Student: The target is a FeoA-like domain-containing protein from Methanocalculus: MSPPDPLPIPLDTVITGEKARVVSVRAKGQLRKRLLEMGIIPGAIIESIRVAPLGDPVEFRVKGYNLSIRKGDASCIEVVMEVE

The starting binder is a nanobody, numbered sequentially along its chain: QVKLQESGGGLVQPGGSLRLSCASSVPLYRIAQMGWYRQAPGKQRELVAGINRVGGTKYADSVKGRFTISRDDAKNTVFLQMNSLTTEDTAVYYCNAQLSIGGKARDYWGQGTQVTVSS

Structure prediction before any mutation:
Amino acid sequence: MSPPDPLPIPLDTVITGEKARVVSVRAKGQLRKRLLEMGIIPGAIIESIRVAPLGDPVEFRVKGYNLSIRKGDASCIEVVMEVE
Amino acid sequence: QVKLQESGGGLVQPGGSLRLSCASSVPLYRIAQMGWYRQAPGKQRELVAGINRVGGTKYADSVKGRFTISRDDAKNTVFLQMNSLTTEDTAVYYCNAQLSIGGKARDYWGQGTQVTVSS
Repeated sequence: MSPPDPLPIPLDTVITGEKARVVSVRAKGQLRKRLLEMGIIPGAIIESIRVAPLGDPVEFRVKGYNLSIRKGDASCIEVVMEVE
Repeated sequence: QVKLQESGGGLVQPGGSLRLSCASSVPLYRIAQMGWYRQAPGKQRELVAGINRVGGTKYADSVKGRFTISRDDAKNTVFLQMNSLTTEDTAVYYCNAQLSIGGKARDYWGQGTQVTVSS
């Protein structure tokens, strides 16, 4: 029996302490360009670090640095849970 | 450990309907995503439908418009409503959950429930 493929979820549904791997970026235009330039590309590992006190934006760690992404923007990023 | 218990499978005629249930031993908000997969004899297990923790859904092309995944957080249960069934839908259907336990991402699977579509 072959291993099942993980089901992608939007990045904004990843909760604090979870790690995920990017499978696609559905954003368009300048948002897409900005996300790709920040290293949010297929295969990248993203960790959810914390949610701002008002519930948005969410701070993530990508390639050793932290960045804040609004949940609306994060919802455009499809990820899978990183399974060890 | 997370336990998943499927139910609702059975024998049905083509054109019929079934509703599958997957009861979780943990609250659904702790689960990053849940999904239904199926495996027919001699075939690889394939995704049927998925639902994330905020209610977003995804469907295989072969079931779009016929199957609906849903969740009831109060019952810790995910459902798969299967309408307009055909013999191509005959398979063992498995529930899957992905979540973090003790800081580790884990997959959990149910034991499966048989769906047979036959005249």

Where is the site?

Tutor: It spans the target's proline-rich N-terminal loop, the stretch from Thr13 to Lys19, and the C-terminal Val79 to Glu84. All structures and binding effects here are computed, not measured. The starting binder has no reliable pose, so its contacts are unknown.

Student: After Asn52Tyr in CDR2, does the binder bind more or less avidly?

Tutor: Less avidly, the prediction suggests. The pose stays uncertain, so we keep the start.

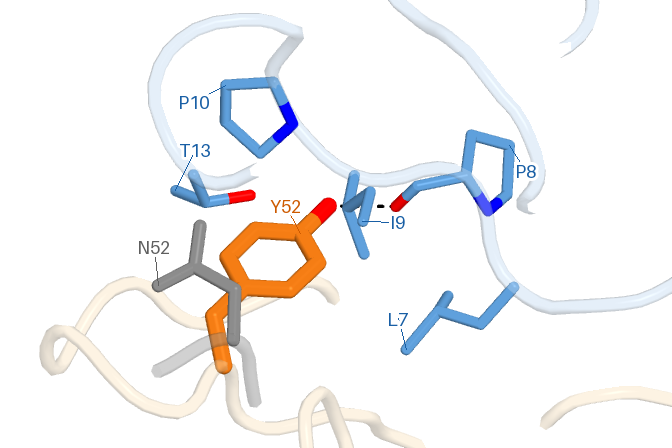
Asn52Tyr near target Leu7, Pro8 and Ile9, with the old side chain gray, the new one orange and target residues blue. In every panel, a dashed line is a polar contact in that particular model; a bond that most other predictions lack is treated as absent in the text.

Student: What consequence does Asn52Leu have?

Tutor: Predicted binding weakens, again without a dependable pose to explain why.

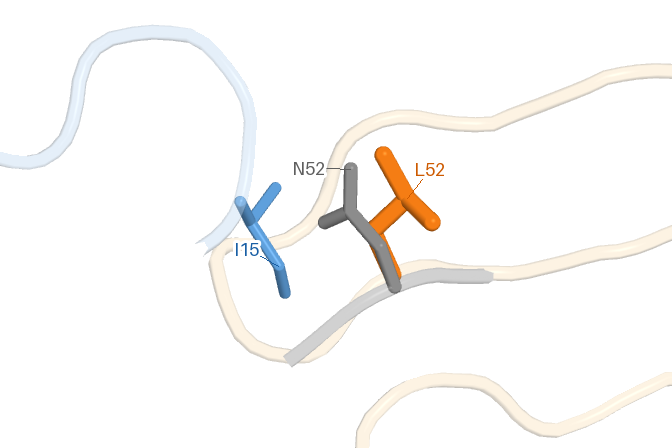
Asn52Leu near target Ile15, with the old binder laid onto the new pose.

Student: Is Arg53Ile with Lys58Thr, both in CDR2, worth pursuing?

Tutor: No, it is expected to bind worse. Two positive charges go, but the placement is too doubtful to interpret.

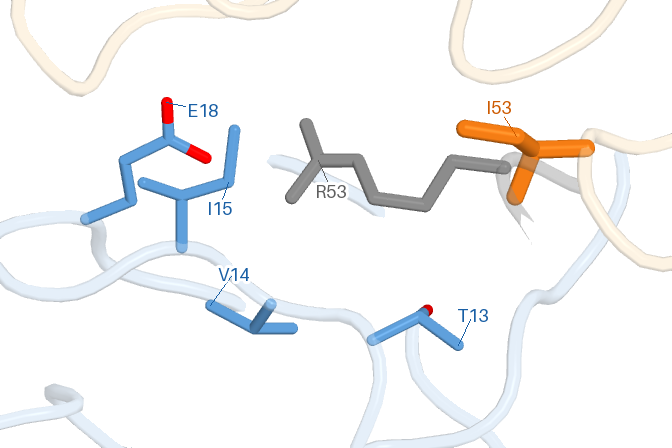
Arg53Ile near target Thr13, Ile15 and Glu18.

Student: I only have budget for improvements. Does Ile51Met in CDR2 with Ser100Arg in CDR3 qualify?

Tutor: It doesn't; computed binding goes down, and the pose remains unsettled.

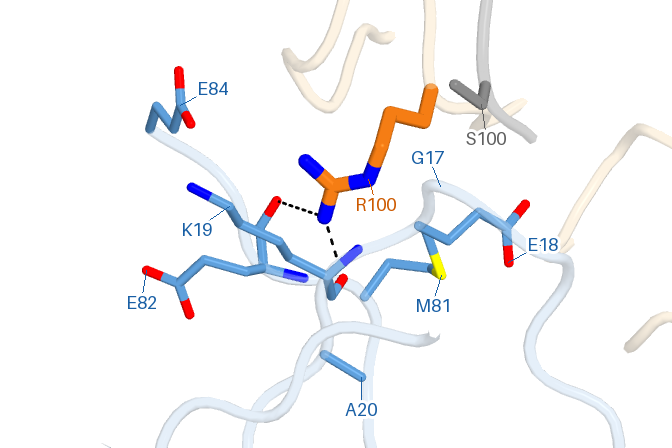
Ser100Arg near target Glu18, Met81 and Glu82.

Student: Does Ala32Tyr in CDR1 make binding more or less avid?

Tutor: Far more avid, the model says, and it becomes the best design so far. A credible pose appears, with Tyr32 against target Pro6, Leu7, Ile9, Val80 and Met81, hydrogen bonding to the backbones of Leu7 and Met81. Its large ring and polar groups probably bridge the target's two ends, which alanine is too small to do.

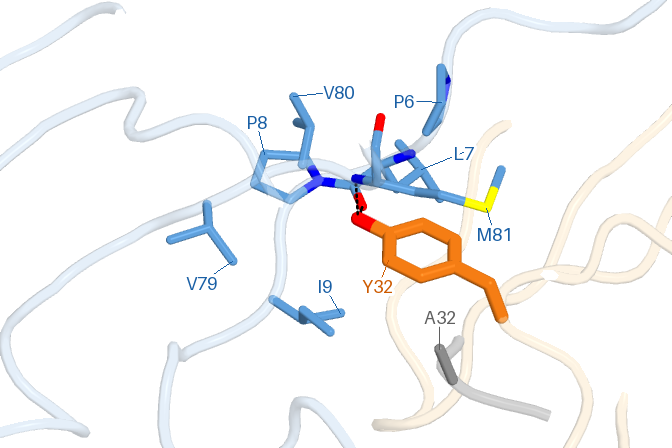
Ala32Tyr among target Pro6, Leu7, Ile9, Val80 and Met81.

Student: Building on that, what do Gln33Glu, Gly56Thr and Gln98Leu do together?

Tutor: Beforehand, CDR1's Gln33 hydrogen bonds to the backbones of target Asp5 and Leu7 and touches Pro6 and Leu7. CDR2's Gly56 grazes Leu7, and CDR3's Gln98 bonds to the Pro4 backbone and touches Pro4 and Met81.

Predicted binding strengthens, and all three carry forward. Glu33 keeps the Leu7 contacts, Thr56 rests against Leu7, and Leu98 meets Pro6 and Val83. Better nonpolar packing may outweigh the lost hydrogen bonds, though no substitution can take individual credit.

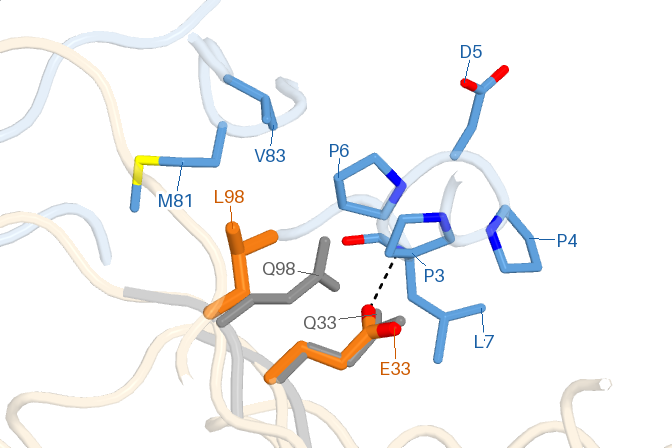
Gln33Glu and Gln98Leu near target Pro4, Pro6, Leu7 and Val83.

Student: Is Asn52Leu with Gly103Gln worth pursuing?

Tutor: Asn52 now lies against target Leu7 and Ile9 and hydrogen bonds to the Pro8 backbone, while CDR3's Gly103 shares a backbone hydrogen bond with target Gly17. The mutant is predicted to bind far worse, and loses its reliable pose. Leucine's side chain cannot hydrogen bond, and glutamine may strain the loop; either could be responsible.

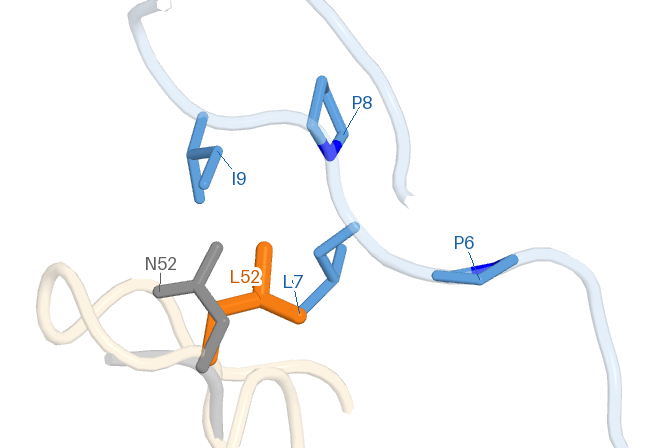
Asn52Leu laid onto the earlier pose, near target Leu7, Pro8 and Ile9.

Student: Does Lys58Arg with Asp107Asn earn a place in my budget?

Tutor: Lys58 bonds to the target's Asp5 backbone and touches Leu7; CDR3's Asp107 only brushes Pro3 and Val83. The pair qualifies: computed binding rises, giving the best design so far. Arg58 keeps both contacts, Asn107 settles against Pro3, and binder Leu98 gains target Met81. Removing a negative charge may suit this acidic target, but the two effects aren't separated.

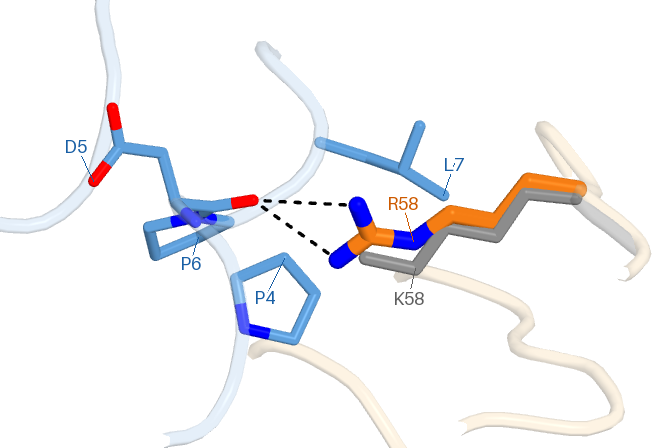
Lys58Arg beside target Asp5 and Leu7.

Student: Ser100 lightly touches target Gly17, Glu18 and Met81. After Ser100Asn, is binding more or less avid?

Tutor: Less avid, in the model. Asn100 presses on Glu18, but binder Leu98 loses Met81 and Arg53 trades Ile15 for Thr13. The larger residue may unsettle its neighbours.

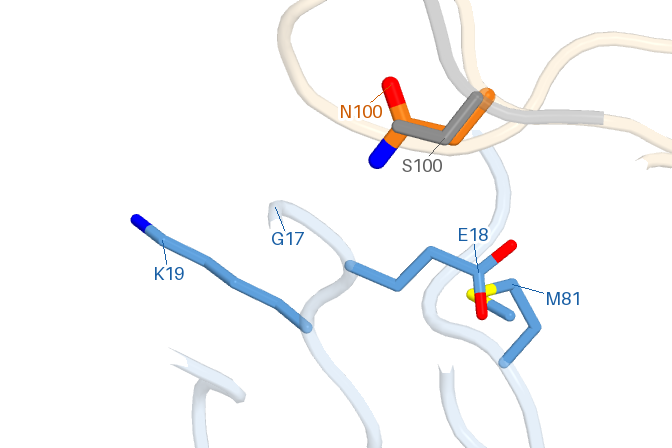
Ser100Asn near target Gly17, Glu18 and Met81.

Student: Glu33 touches target Leu7 and bonds to its backbone, and CDR2's Gly50 just skims it. What follows from Glu33Asp with Gly50His?

Tutor: Binding is expected to weaken. Asp33 loses the hydrogen bond and merely grazes Pro6 and Leu7, while His50 finds no steady partner. Aspartate may be too short, though histidine could contribute.

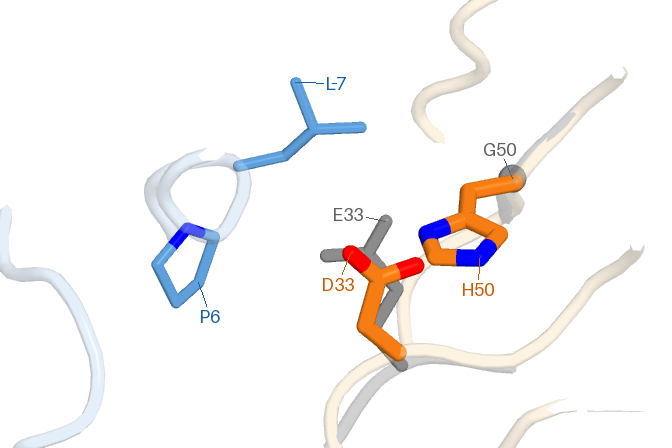
Glu33Asp and Gly50His near target Pro6 and Leu7.

Student: CDR1's Tyr29 brushes target Ile15, and Tyr32 bridges the target's ends. Is Tyr29Trp with Tyr32Lys worth pursuing?

Tutor: No, predicted binding is far worse, and no trustworthy pose remains. Charged lysine seems ill suited to that nonpolar patch, but tryptophan may also hurt.

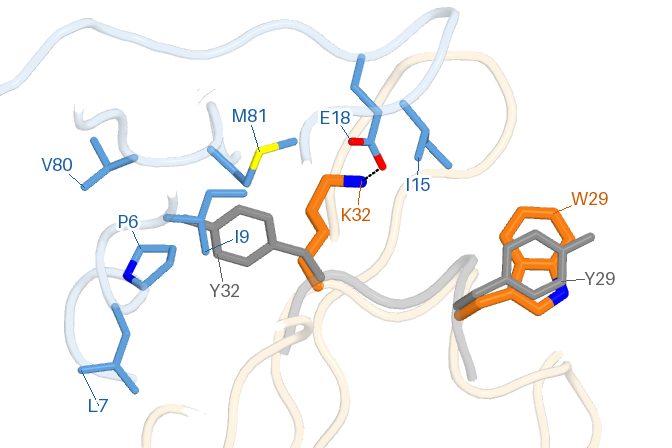
Tyr32Lys and Tyr29Trp with target Leu7, Ile9, Ile15 and Met81.

Student: Arg58 holds target Asp5 and Leu7, and Leu98 covers Pro6, Met81 and Val83. Does Arg58Phe with Leu98Thr qualify as an improvement?

Tutor: It doesn't; modelled binding falls steeply. Phe58 retains Leu7 but cannot make the Asp5 hydrogen bond, and the smaller Thr98 reaches only Met81. Both losses plausibly matter.

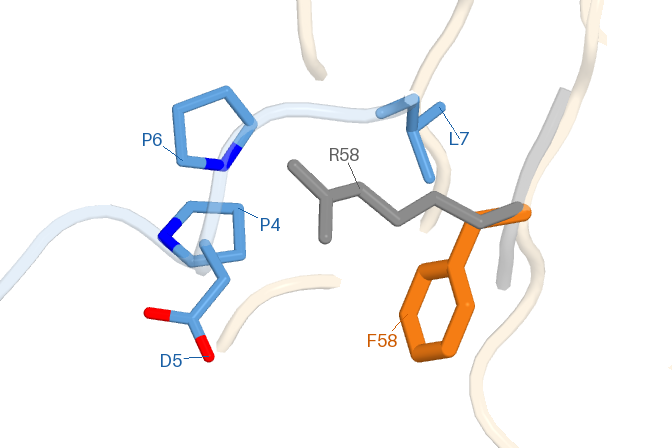
Arg58Phe near target Asp5 and Leu7.

Student: Tyr32 spans its patch and Asn107 rests on target Pro3. After Tyr32Pro with Asn107Asp, is binding more or less avid?

Tutor: Less avid, by the prediction. Pro32 keeps only Met81, with neither hydrogen bond, and Asp107 has no lasting contact. Proline probably lacks the reach, and it has no hydrogen bond donor.

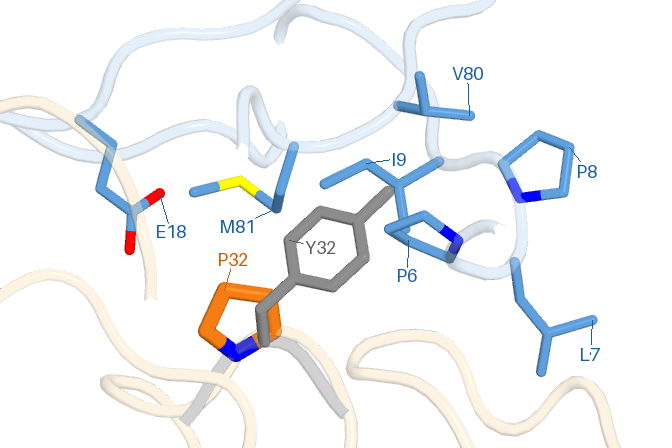
Tyr32Pro near target Pro6, Leu7, Ile9 and Met81.

Student: What consequence does Arg58Trp alone have, at that contact with target Asp5 and Leu7?

Tutor: Computed binding becomes much weaker. Trp58 touches Leu7, but the Asp5 bond disappears, binder Thr56 loses Leu7, and Leu98 loses Met81. Bulk apparently cannot replace a long, flexible donor.

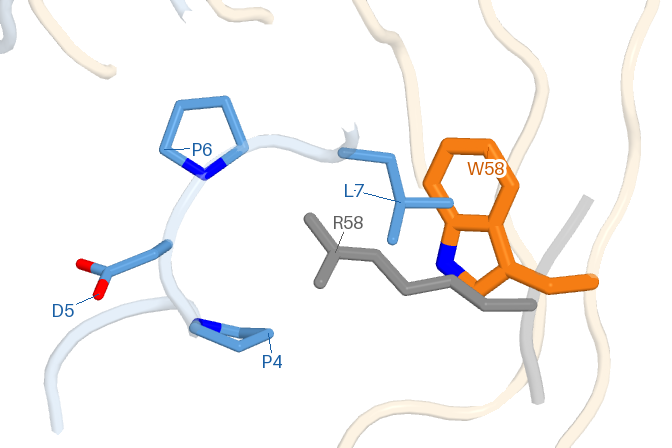
Arg58Trp near target Asp5 and Leu7.

Student: Given Tyr29's faint contact with target Ile15, is Tyr29Phe worth pursuing?

Tutor: No, it is predicted to bind far worse, with no reliable pose. Only a hydroxyl is removed, and the contacts don't explain the drop.

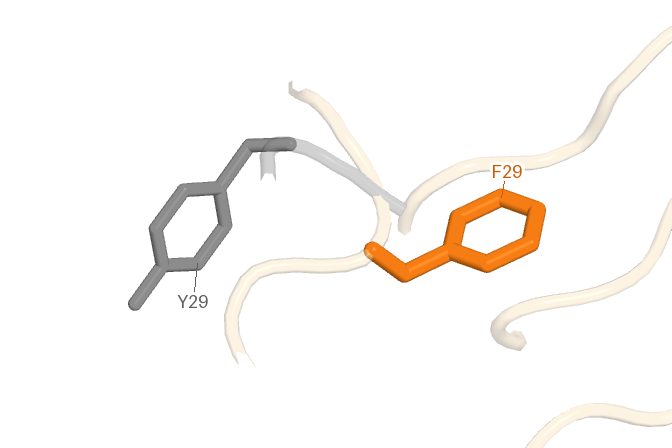
Tyr29Phe laid onto the earlier pose, with no target residue close enough to draw.

Student: Would Tyr29Ser, at the same spot, merit my budget?

Tutor: It wouldn't; expected binding is about flat, so Tyr29 stays. Ser29 makes no steady contact, so the ring seems dispensable. Serine and tyrosine share a hydroxyl, which might matter, but that is a guess.

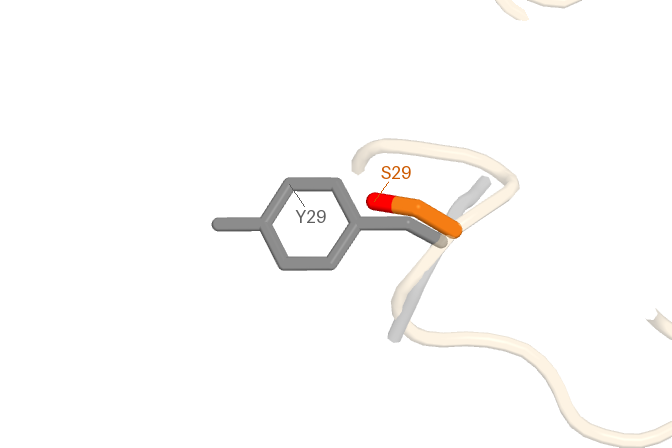
Tyr29Ser, with no target residue close enough to draw.

Student: Thr56 lies against target Leu7, with Tyr29 and Tyr32 as before. After Tyr29Leu, Tyr32Phe and Thr56Ile, is binding more or less avid?

Tutor: Far less avid, the model suggests. Phe32 keeps Pro6, Ile9 and Met81 but loses Leu7, Val80 and both hydrogen bonds. Ile56 only grazes Leu7, Leu29 brushes Ile15, and binder Asn52 loses its Pro8 bond. The missing hydroxyls are suspects, though none is isolated here.

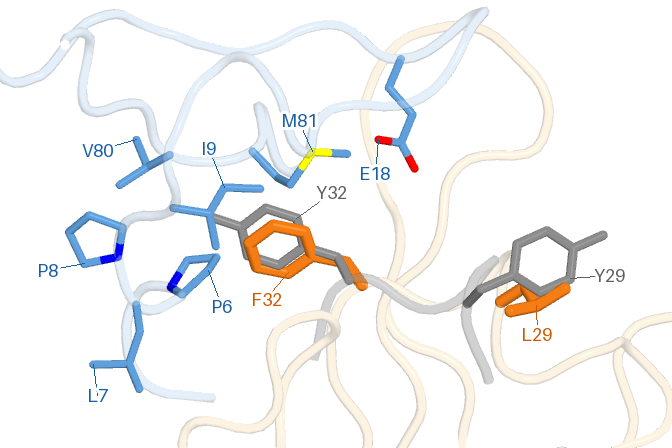
Tyr32Phe and Tyr29Leu with target Pro6, Leu7, Ile9 and Met81.

Student: Arg58 bonds to target Asp5, and Ser100 skims Gly17, Glu18 and Met81. What does Arg58Leu with Ser100His do?

Tutor: Predicted binding weakens. His100 packs against Glu18, Lys19 and Met81, while Leu58 keeps only Leu7. The added contact seemingly fails to repay the lost Asp5 bond.

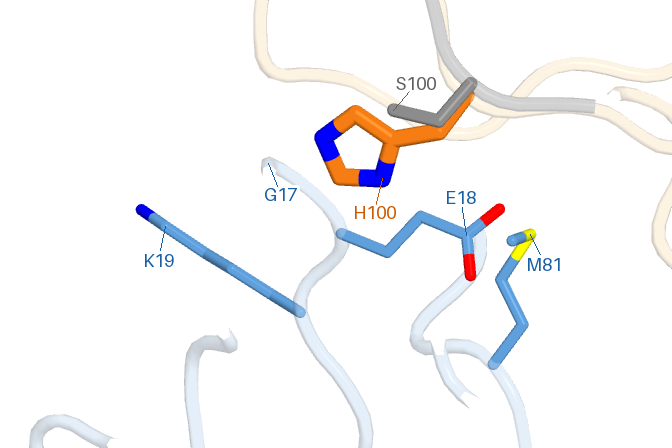
Ser100His near target Glu18, Lys19 and Met81.

Student: With Asn52 now holding target Leu7, Pro8 and Ile9, is Asn52Tyr worth pursuing?

Tutor: No, modelled binding is far worse. Tyr52 touches Leu7 and bonds to its backbone, but gives up Pro8 and Ile9. Binder Tyr32 loses its packing with Leu7 and Val80, and Glu33 its hydrogen bond, so the ring probably crowds them.

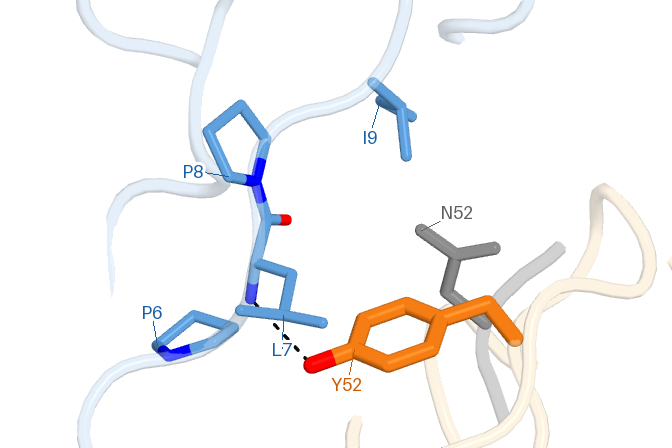
Asn52Tyr near target Leu7, Pro8 and Ile9.

Student: Which design is best overall?

Tutor: The one carrying Ala32Tyr, Gln33Glu, Gly56Thr, Lys58Arg, Gln98Leu and Asp107Asn. It has a confident modelled interface and is predicted to bind far better than the start.

Its sequence is: QVKLQESGGGLVQPGGSLRLSCASSVPLYRIYEMGWYRQAPGKQRELVAGINRVGTTRYADSVKGRFTISRDDAKNTVFLQMNSLTTEDTAVYYCNALLSIGGKARNYWGQGTQVTVSS

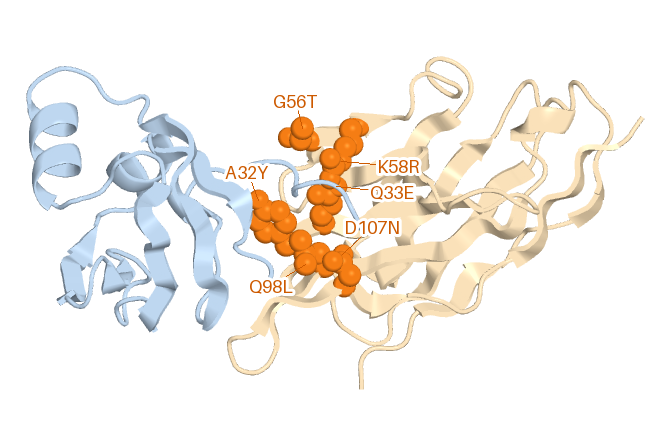
The final complex, with the target pale blue, the binder pale orange and the changed side chains as orange spheres.

Student: So what does this target want from a binder?

Tutor: The predictions favor nonpolar packing around target Pro6, Leu7, Ile9 and Met81, combined with hydrogen bonds to the exposed backbone. Tyrosine at binder position 32 does both and has the clearest support. Position 52 suits a compact polar asparagine, and 58 a long donor such as arginine. Glu33, Thr56, Leu98 and Asn107 fit too, though they arrived in groups. Binder Arg53 adds a salt bridge to target Glu18, and Val54 covers Ile9, Pro10 and Thr13.

The predictions disfavor replacing Tyr32, putting rings or leucine at 52 or 58, enlarging Ser100, and placing phenylalanine at 29. Extra packing tends not to help when it costs a hydrogen bond at 52 or 58.